# Mutating a minibinder against a DinB-like protein

The target was a DinB-like domain-containing protein from Bacteroidota: MPNQFQTLFAGSFDTFKVFDNLTLNDINTAPANAPKTIWQILNHLIKWQGYQLAQIKNIDKAIILNEEETWINEQQPATQDELDKALAVFKGQQQILAMELSLFDEKAPGISQKLKIVQDLSIHLSFHVGEVVLMRRMAGTYPLPHQMRDFLS

The starting design was a 63-residue minibinder: SKYQEKLLKLVEVIKKVTDDKRLIEQVEQLAKDGKDMKEVESLFKGILIDKGADKEFKAIMNQ

Computed backbone of the complex, before any changes:
């Protein structure tokens, strides 16, 4: 039976498609004055989501993330294959999160801590997705609002 | 099904590259269900790439 937590992201903006159709050429076009590239942001999200999934799975353990180490030095991927692999990992993490949500039990010990981690994940993801969407729109590699329905469908 | 056989082979690779028991149980159940869904293939791909086993993923899926 589905639980109330399986649908926490239902009806939300589909942040999982923000990186769709991203090519090596698109990602190598960076707006001026951006402190991080789309590639660095993608890898940052992967490291954070990995950490947060580990916290959810091991709620009784103190797992520490070094925030400085979540930012890679490389500004661009070397190949389209490297980019595609990172996108597959990111998408897989979101699918794993959905599976974890299906196991949440409102009566279980640690549920409040798990929900806090999910909230932190969502806020952090939304912040950086906003940056990525803006950067792509400034570069002309993301659909305008009136085109969005076809792009996301 | 042939698709289900591929998923079961991917589960065996996952077991070699992670000790995450909950993840292993979840992917075992998905493979037993045998649903031919884009989301299931995408999940297995993401896991195996993250664990450095993208060659094994490609080899099995291209059988």
């Amino acid at each position: 039976m589905p639980n109330q937590f399986q649908t926490l992201f239902a009806g939300s903006f589909d942040t999982f498609k923000v990186f769709d159709n991203l090519t090596l050429n698109d990602i190598n076009t960076a707006p001026a004055n951006a402190p991080k590239t789309i590639w660095q942001i993608l890898n940052h999200l992967i490291k954070w989501q990995g950490y947060q999934l580990a916290q959810i799975k091991n709620i009784d353990k103190a797992i520490i993330l070094n925030e400085e180490e979540t930012w890679i030095n490389e500004q661009q991927p070397a190949t389209q294959d490297e980019l595609d692999k990172a996108l597959a990992v990111f998408k897989g993490q979101q699918q794993i999160l959905a599976m974890e949500l299906s196991l949440f039990d409102e009566k279980a010990p640690g549920i409040s801590q798990k929900l806090k981690i999910v909230q932190d994940l969502s806020i952090h993801l939304s912040f950086h997705v906003g940056e990525v969407v803006l950067m792509r729109r400034m570069a002309g590699t993301y659909p305008l609002p009136h085109q969005m329905r076809d792009f996301l469908s | 099904s042939k698709y289900q056989e591929k998923l079961l082979k991917l589960v065996e690779v996952i077991k070699k590259v992670t000790d995450d028991k909950r993840l292993i149980e979840q992917v075992e159940q998905l493979a037993k269900d045998g649903k031919d869904m884009k989301e299931v293939e995408s999940l297995f791909k993401g896991i195996l790439i993250d664990k450095g086993a993208d060659k094994e993923f490609k080899a099995i899926m291209n059988q």

The site lay mostly along a helical stretch of the target. One end carried the charged D81, D84 and K85. The middle offered small or nonpolar residues (A88, V89, G92, I96 and M99) alongside K91 and Q95, and the other end held E100 and L103, with target K57 nearby. The binder met this surface with a loop and its second, third and fourth helices.

Every structure and outcome here was computed, and none was measured in a lab. Each step mutated the current lead, meaning the best design so far, and was judged against it.

## Step 1: R22V

R22V brought a large predicted loss in binding. In the binder's second helix, R22 had formed a salt bridge with target E100 and rested against target L103. Valine has neither arginine's charge nor its reach, which may be why the variant could not be placed reliably on the target. The starting design remained the lead.

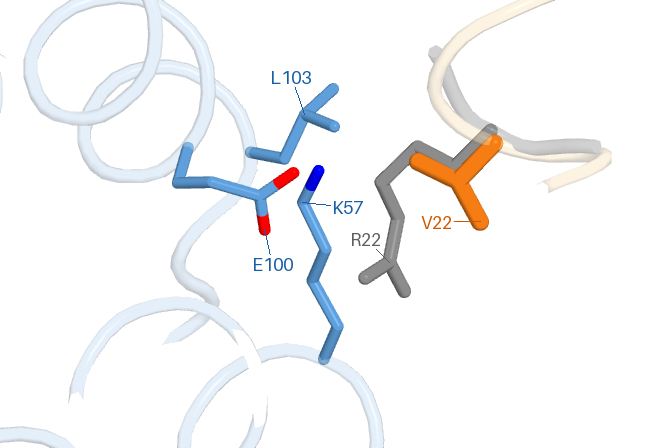
R22V laid onto the earlier pose, with the old side chain in gray, the new one in orange and target K57, E100 and L103 in blue. These views use one predicted model apiece and draw its polar contacts as dashes; the text goes by what most predictions agree on, which may be fewer bonds.

## Step 2: R22W/G46L

With R22W/G46L, computed binding fell sharply, and the pair was dropped. Tryptophan is large but cannot replace the salt bridge to target E100. In the binder's third helix, G46 had grazed target A88, V89 and G92, where leucine may have lacked room. No dependable binding arrangement emerged, and either mutation could have been responsible.

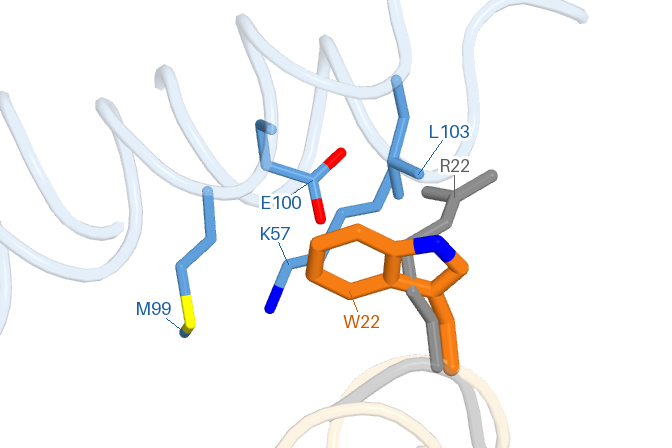
R22W laid onto the earlier pose, with target K57, M99, E100 and L103.

## Step 3: S42E/I47V/K58G

S42E/I47V/K58G was a poorer predicted binder and was not kept. In the third helix, E42 preserved serine's hydrogen bond to target Q95 but lost its packing against target K91, while V47 brushed target I96 as isoleucine had. In the fourth helix, K58G removed a faint contact with target D81. Glycine also tends to destabilize helices, so the cost may have come from the fold as well as the interface.

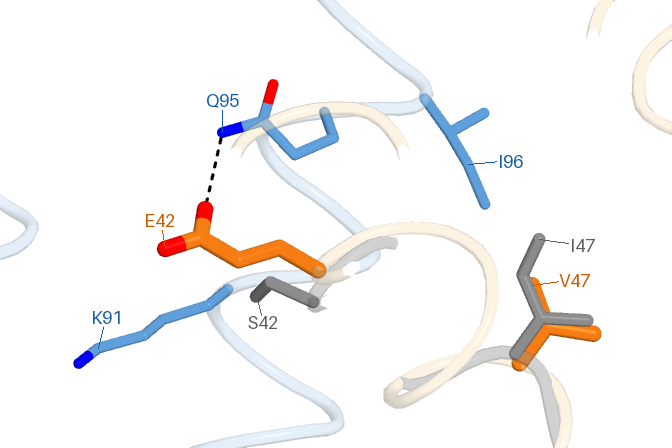
S42E and I47V with target K91, Q95 and I96.

## Step 4: Q26Y/V27L/E39K

Q26Y/V27L/E39K was predicted to weaken binding, leaving the lead unchanged. In the second helix, Y26 still lay against target M99, and position 27 stayed out of steady contact. In the third, the charge reversal at 39 replaced a backbone hydrogen bond to target Q95 with a glancing touch.

Binder S42 and L43 also lost their hydrogen bonds to Q95, L43 traded target I96 for G92, and binder D20 approached the like-charged target E100. Together, these changes suggest a less favorable seating of the binder.

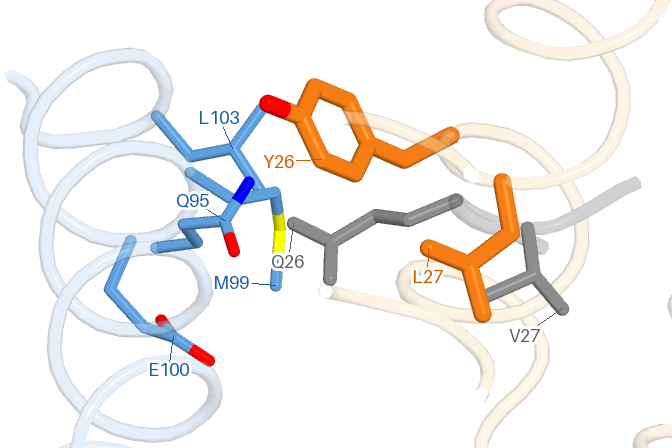
Q26Y and V27L with target Q95, M99, E100 and L103.

## Step 5: A31V

A31V gave a predicted gain and became the current lead. Neither alanine nor valine at this second-helix position made steady contact with the target. Elsewhere, binder L23 left target I96, S42 lost its hydrogen bond to target Q95, and K58 neared the like-charged target K85. These contacts do not explain the gain, though valine may have improved the binder's internal packing.

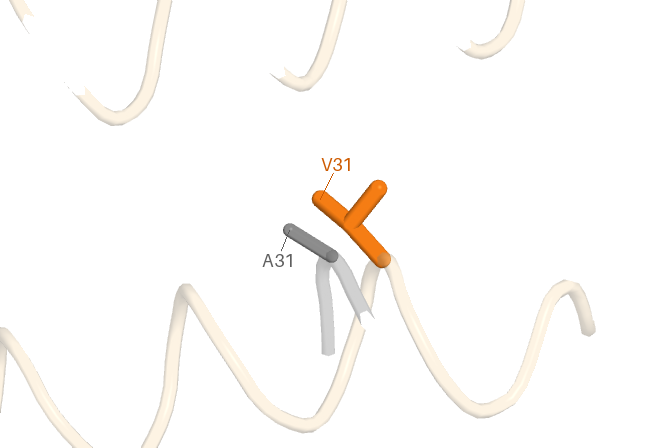
A31V, with no target residue close enough to be drawn.

## Step 6: G46S

G46S made a much poorer predicted binder, so glycine stayed. Where G46 had only skimmed target A88 and V89, serine formed a hydrogen bond to the A88 backbone. However, binder L43 lost its backbone hydrogen bond to target Q95, K45 came away from A88, and D54 stopped packing against target K85. Even a small side chain may wedge apart helices that approach this closely.

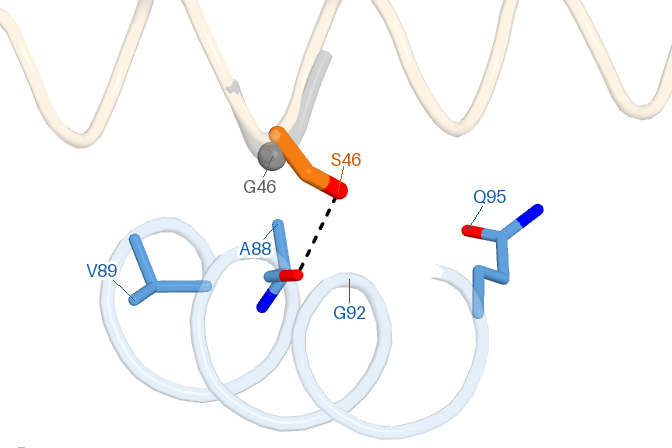
G46S with target A88, V89, G92 and Q95.

## Step 7: D54F

Computed binding went far down with D54F, and the lead was unchanged. In the fourth helix, D54 had both leaned on target K85 and formed a salt bridge with it. Phenylalanine cannot make that charge pair, a plausible reason why this variant found no convincing position on the target.

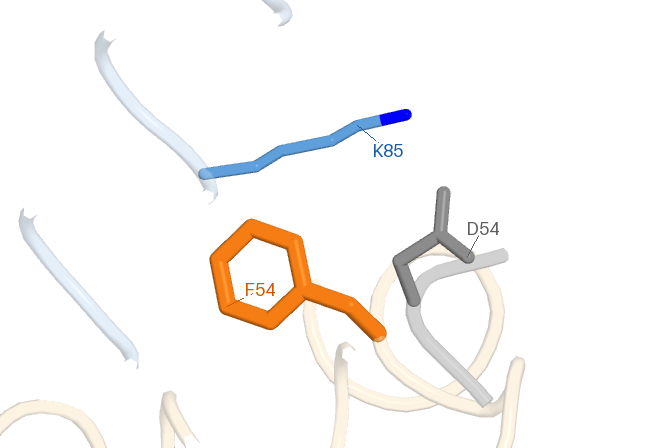
D54F laid onto the earlier pose, with target K85.

## Step 8: D54W

D54W also produced a large predicted loss and was discarded. Again a neutral aromatic group replaced the partner of target K85, and again the binder's placement was uncertain. In this lead, a ring apparently could not make up for the aspartate.

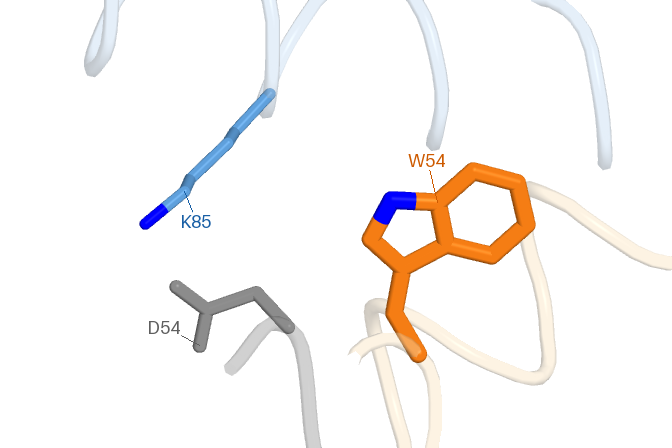
D54W with target K85.

## Step 9: R22N/Q26M/D50E

R22N/Q26M/D50E was predicted to weaken binding greatly and was set aside. It changed the binder residues facing target E100 and L103, M99, and V89, respectively, and left no trustworthy new contacts to inspect. Losing the R22 salt bridge fits step 1, but the other mutations may have contributed.

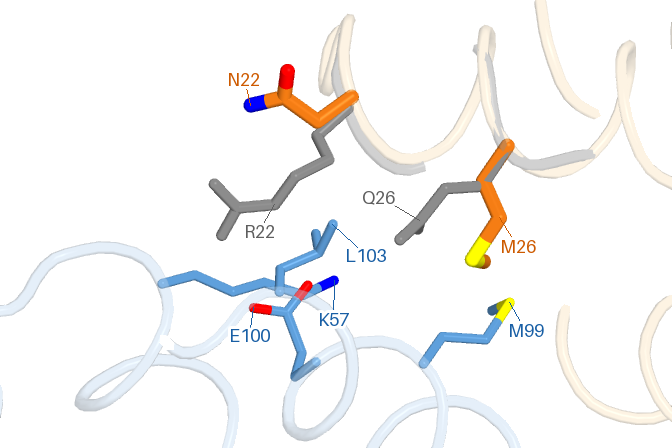
R22N and Q26M laid onto the earlier pose, with target K57, M99, E100 and L103.

## Step 10: I49A/K55D

I49A/K55D was a better predicted binder, and both mutations joined A31V in the lead. In the third helix, I49 had touched target K85 and V89, whereas the smaller alanine reached only K85. Position 55, in the fourth helix, had no steady target contact before or after.

Binder K58 moved away from target K85, perhaps easing repulsion. Yet D54 lost its salt bridge to K85 and now sat near the like-charged target D81. The contacts were a mixed picture, and neither mutation can be credited alone.

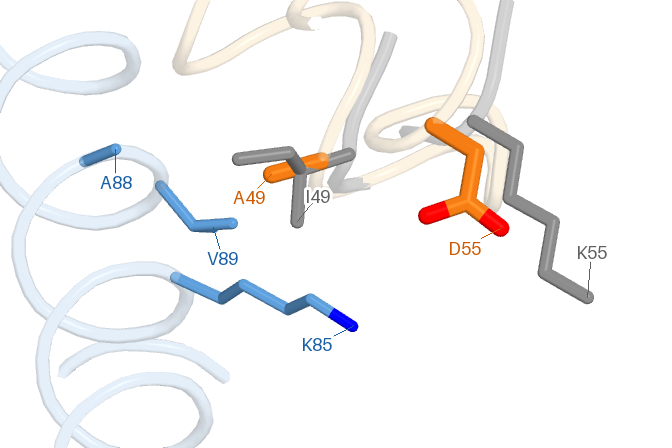
I49A and K55D with target K85, A88 and V89.

## Step 11: A49M

A49M sent computed binding steeply down, so alanine was retained. A49 had nestled against target K85, while the methionine variant had no well-defined placement. Since isoleucine had been accommodated earlier, the trouble may have been methionine's greater length.

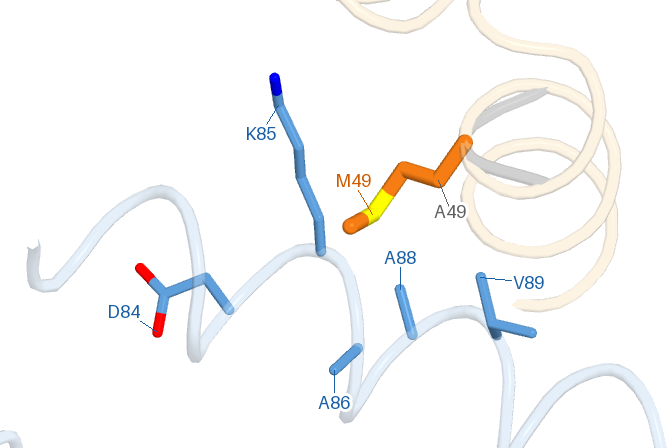
A49M laid onto the earlier pose, with target D84, K85, A86, A88 and V89.

## Step 12: V40T/F44L/D54F

V40T/F44L/D54F was predicted to strengthen binding, and all three mutations were carried forward. Positions 40 and 44, in the third helix, made no steady target contact in either form. F54 spread across target D81, D84 and K85, and binder S42 regained its hydrogen bond to target Q95, although D55 now lay near the like-charged D81.

Why did this differ from step 7? By now, D54 had lost its salt bridge and sat beside another acid, so replacing it probably sacrificed less. V40T and F44L may also have adjusted the fold to suit the ring.

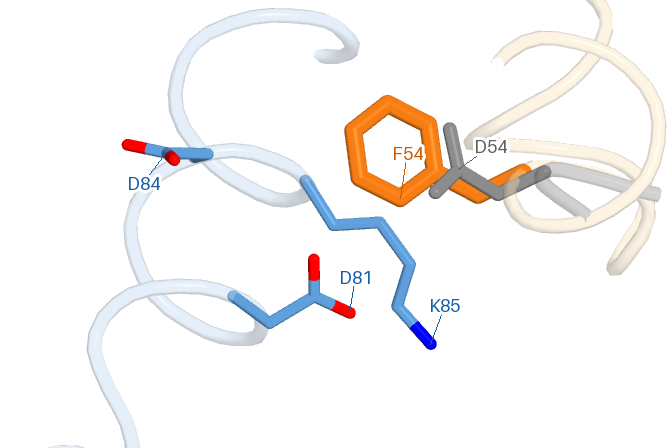
D54F with target D81, D84 and K85.

## Step 13: R22N/M37E/F54D

A large predicted loss followed R22N/M37E/F54D, and the lead stood. The variant gave up both the arginine paired with target E100 and the ring covering target D81, D84 and K85. M37, in the third helix, had made no steady target contact. Disturbing both ends of the interface may explain why no reliable complex emerged.

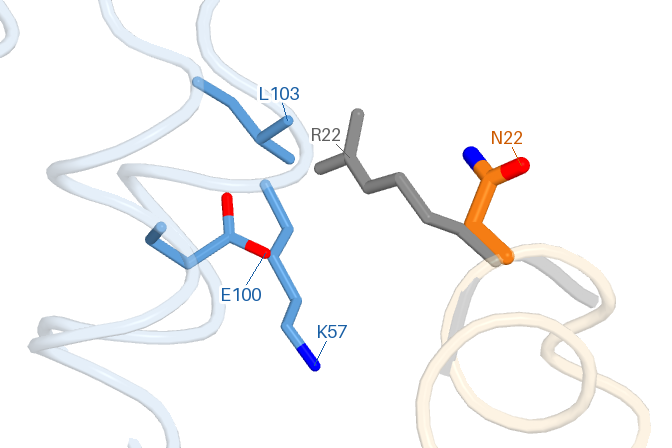
R22N laid onto the earlier pose, with target K57, E100 and L103.

## Step 14: D50L

D50L was a far poorer predicted binder and was dropped. At this third-helix position, leucine lay against target V89 just as aspartate had, while neighboring binder A49 lost contact with target K85. Leucine would seem a natural partner for valine, and the contacts do not fully explain so large a loss.

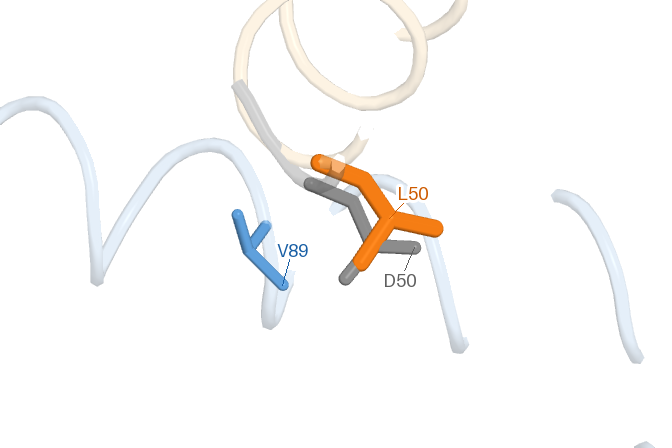
D50L with target V89.

## Step 15: E39H/K45L

With E39H/K45L, computed binding dropped heavily, and neither mutation was kept. E39 had made a backbone hydrogen bond to target Q95, and K45 had rested on target A88. The variant could not be positioned with confidence. Replacing these flexible, charged residues may have altered how the third helix sat, but their effects cannot be separated.

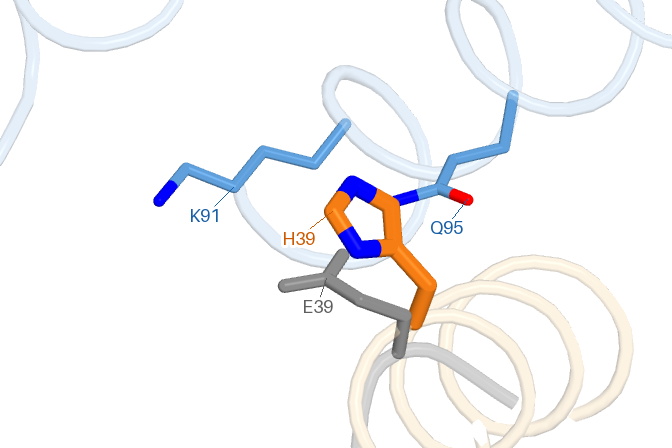
E39H with target K91 and Q95.

## Step 16: D20Q/Q26E/D50M

D20Q/Q26E/D50M led to a large predicted loss and was not adopted. In the binder's loop, D20Q reduced a salt bridge with target K57 to a faint contact, while E26 stayed against target M99. M50 reached beyond target V89 to G92, Q93 and I96, but binder A49 again left target K85. The wider packing apparently could not offset what was lost.

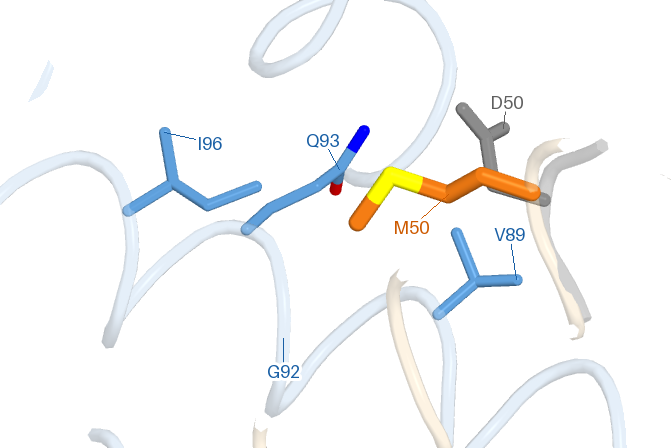
D50M with target V89, G92, Q93 and I96.

## The final design

The best design came from step 12. It carried A31V/V40T/F44L/I49A/D54F/K55D and was a far better predicted binder than the start, with a confidently modelled interface.

Its sequence was: SKYQEKLLKLVEVIKKVTDDKRLIEQVEQLVKDGKDMKETESLLKGILADKGAFDEFKAIMNQ

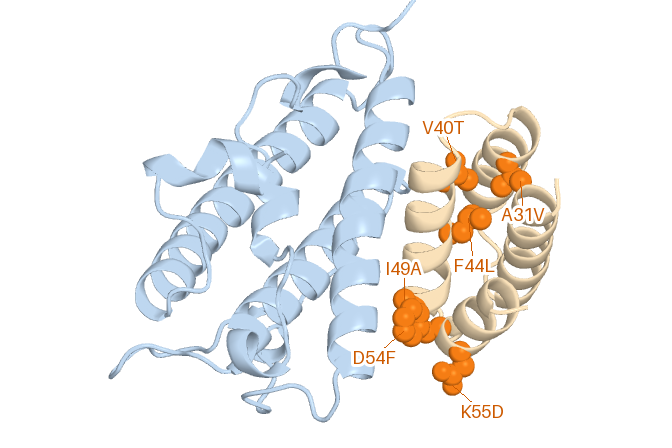
The final complex, with the target in pale blue, the binder in pale orange and side chains that differ from the start as orange spheres.

## What this target wants from a binder

At one end of the site, the predictions favor complementary charges: binder R22 against target E100 and L103 and, on less direct evidence, binder D20 against target K57. Every variant that replaced R22 showed a large predicted loss.

In the middle, they favor a close-fitting third helix. Binder E39, S42 and L43 supply hydrogen bonds to target Q95, the nonpolar L43 covers target I96 and M99, Q26 also meets M99, and K45 rests on target A88. The favored residues nearby are glycine at 46, aspartate at 50 and, alongside D55, alanine at 49. Serine at 46, methionine at 49 and leucine at 50 are best avoided, since each alone sharply lowered computed binding.

At the other end, the predictions favor binder F54 across target D81, D84 and K85, but only with the accompanying mutations. While D54 held a salt bridge to K85, aromatic replacements were disfavored. Away from the interface they favor binder V31, which suggests that the packing behind the binding surface matters too.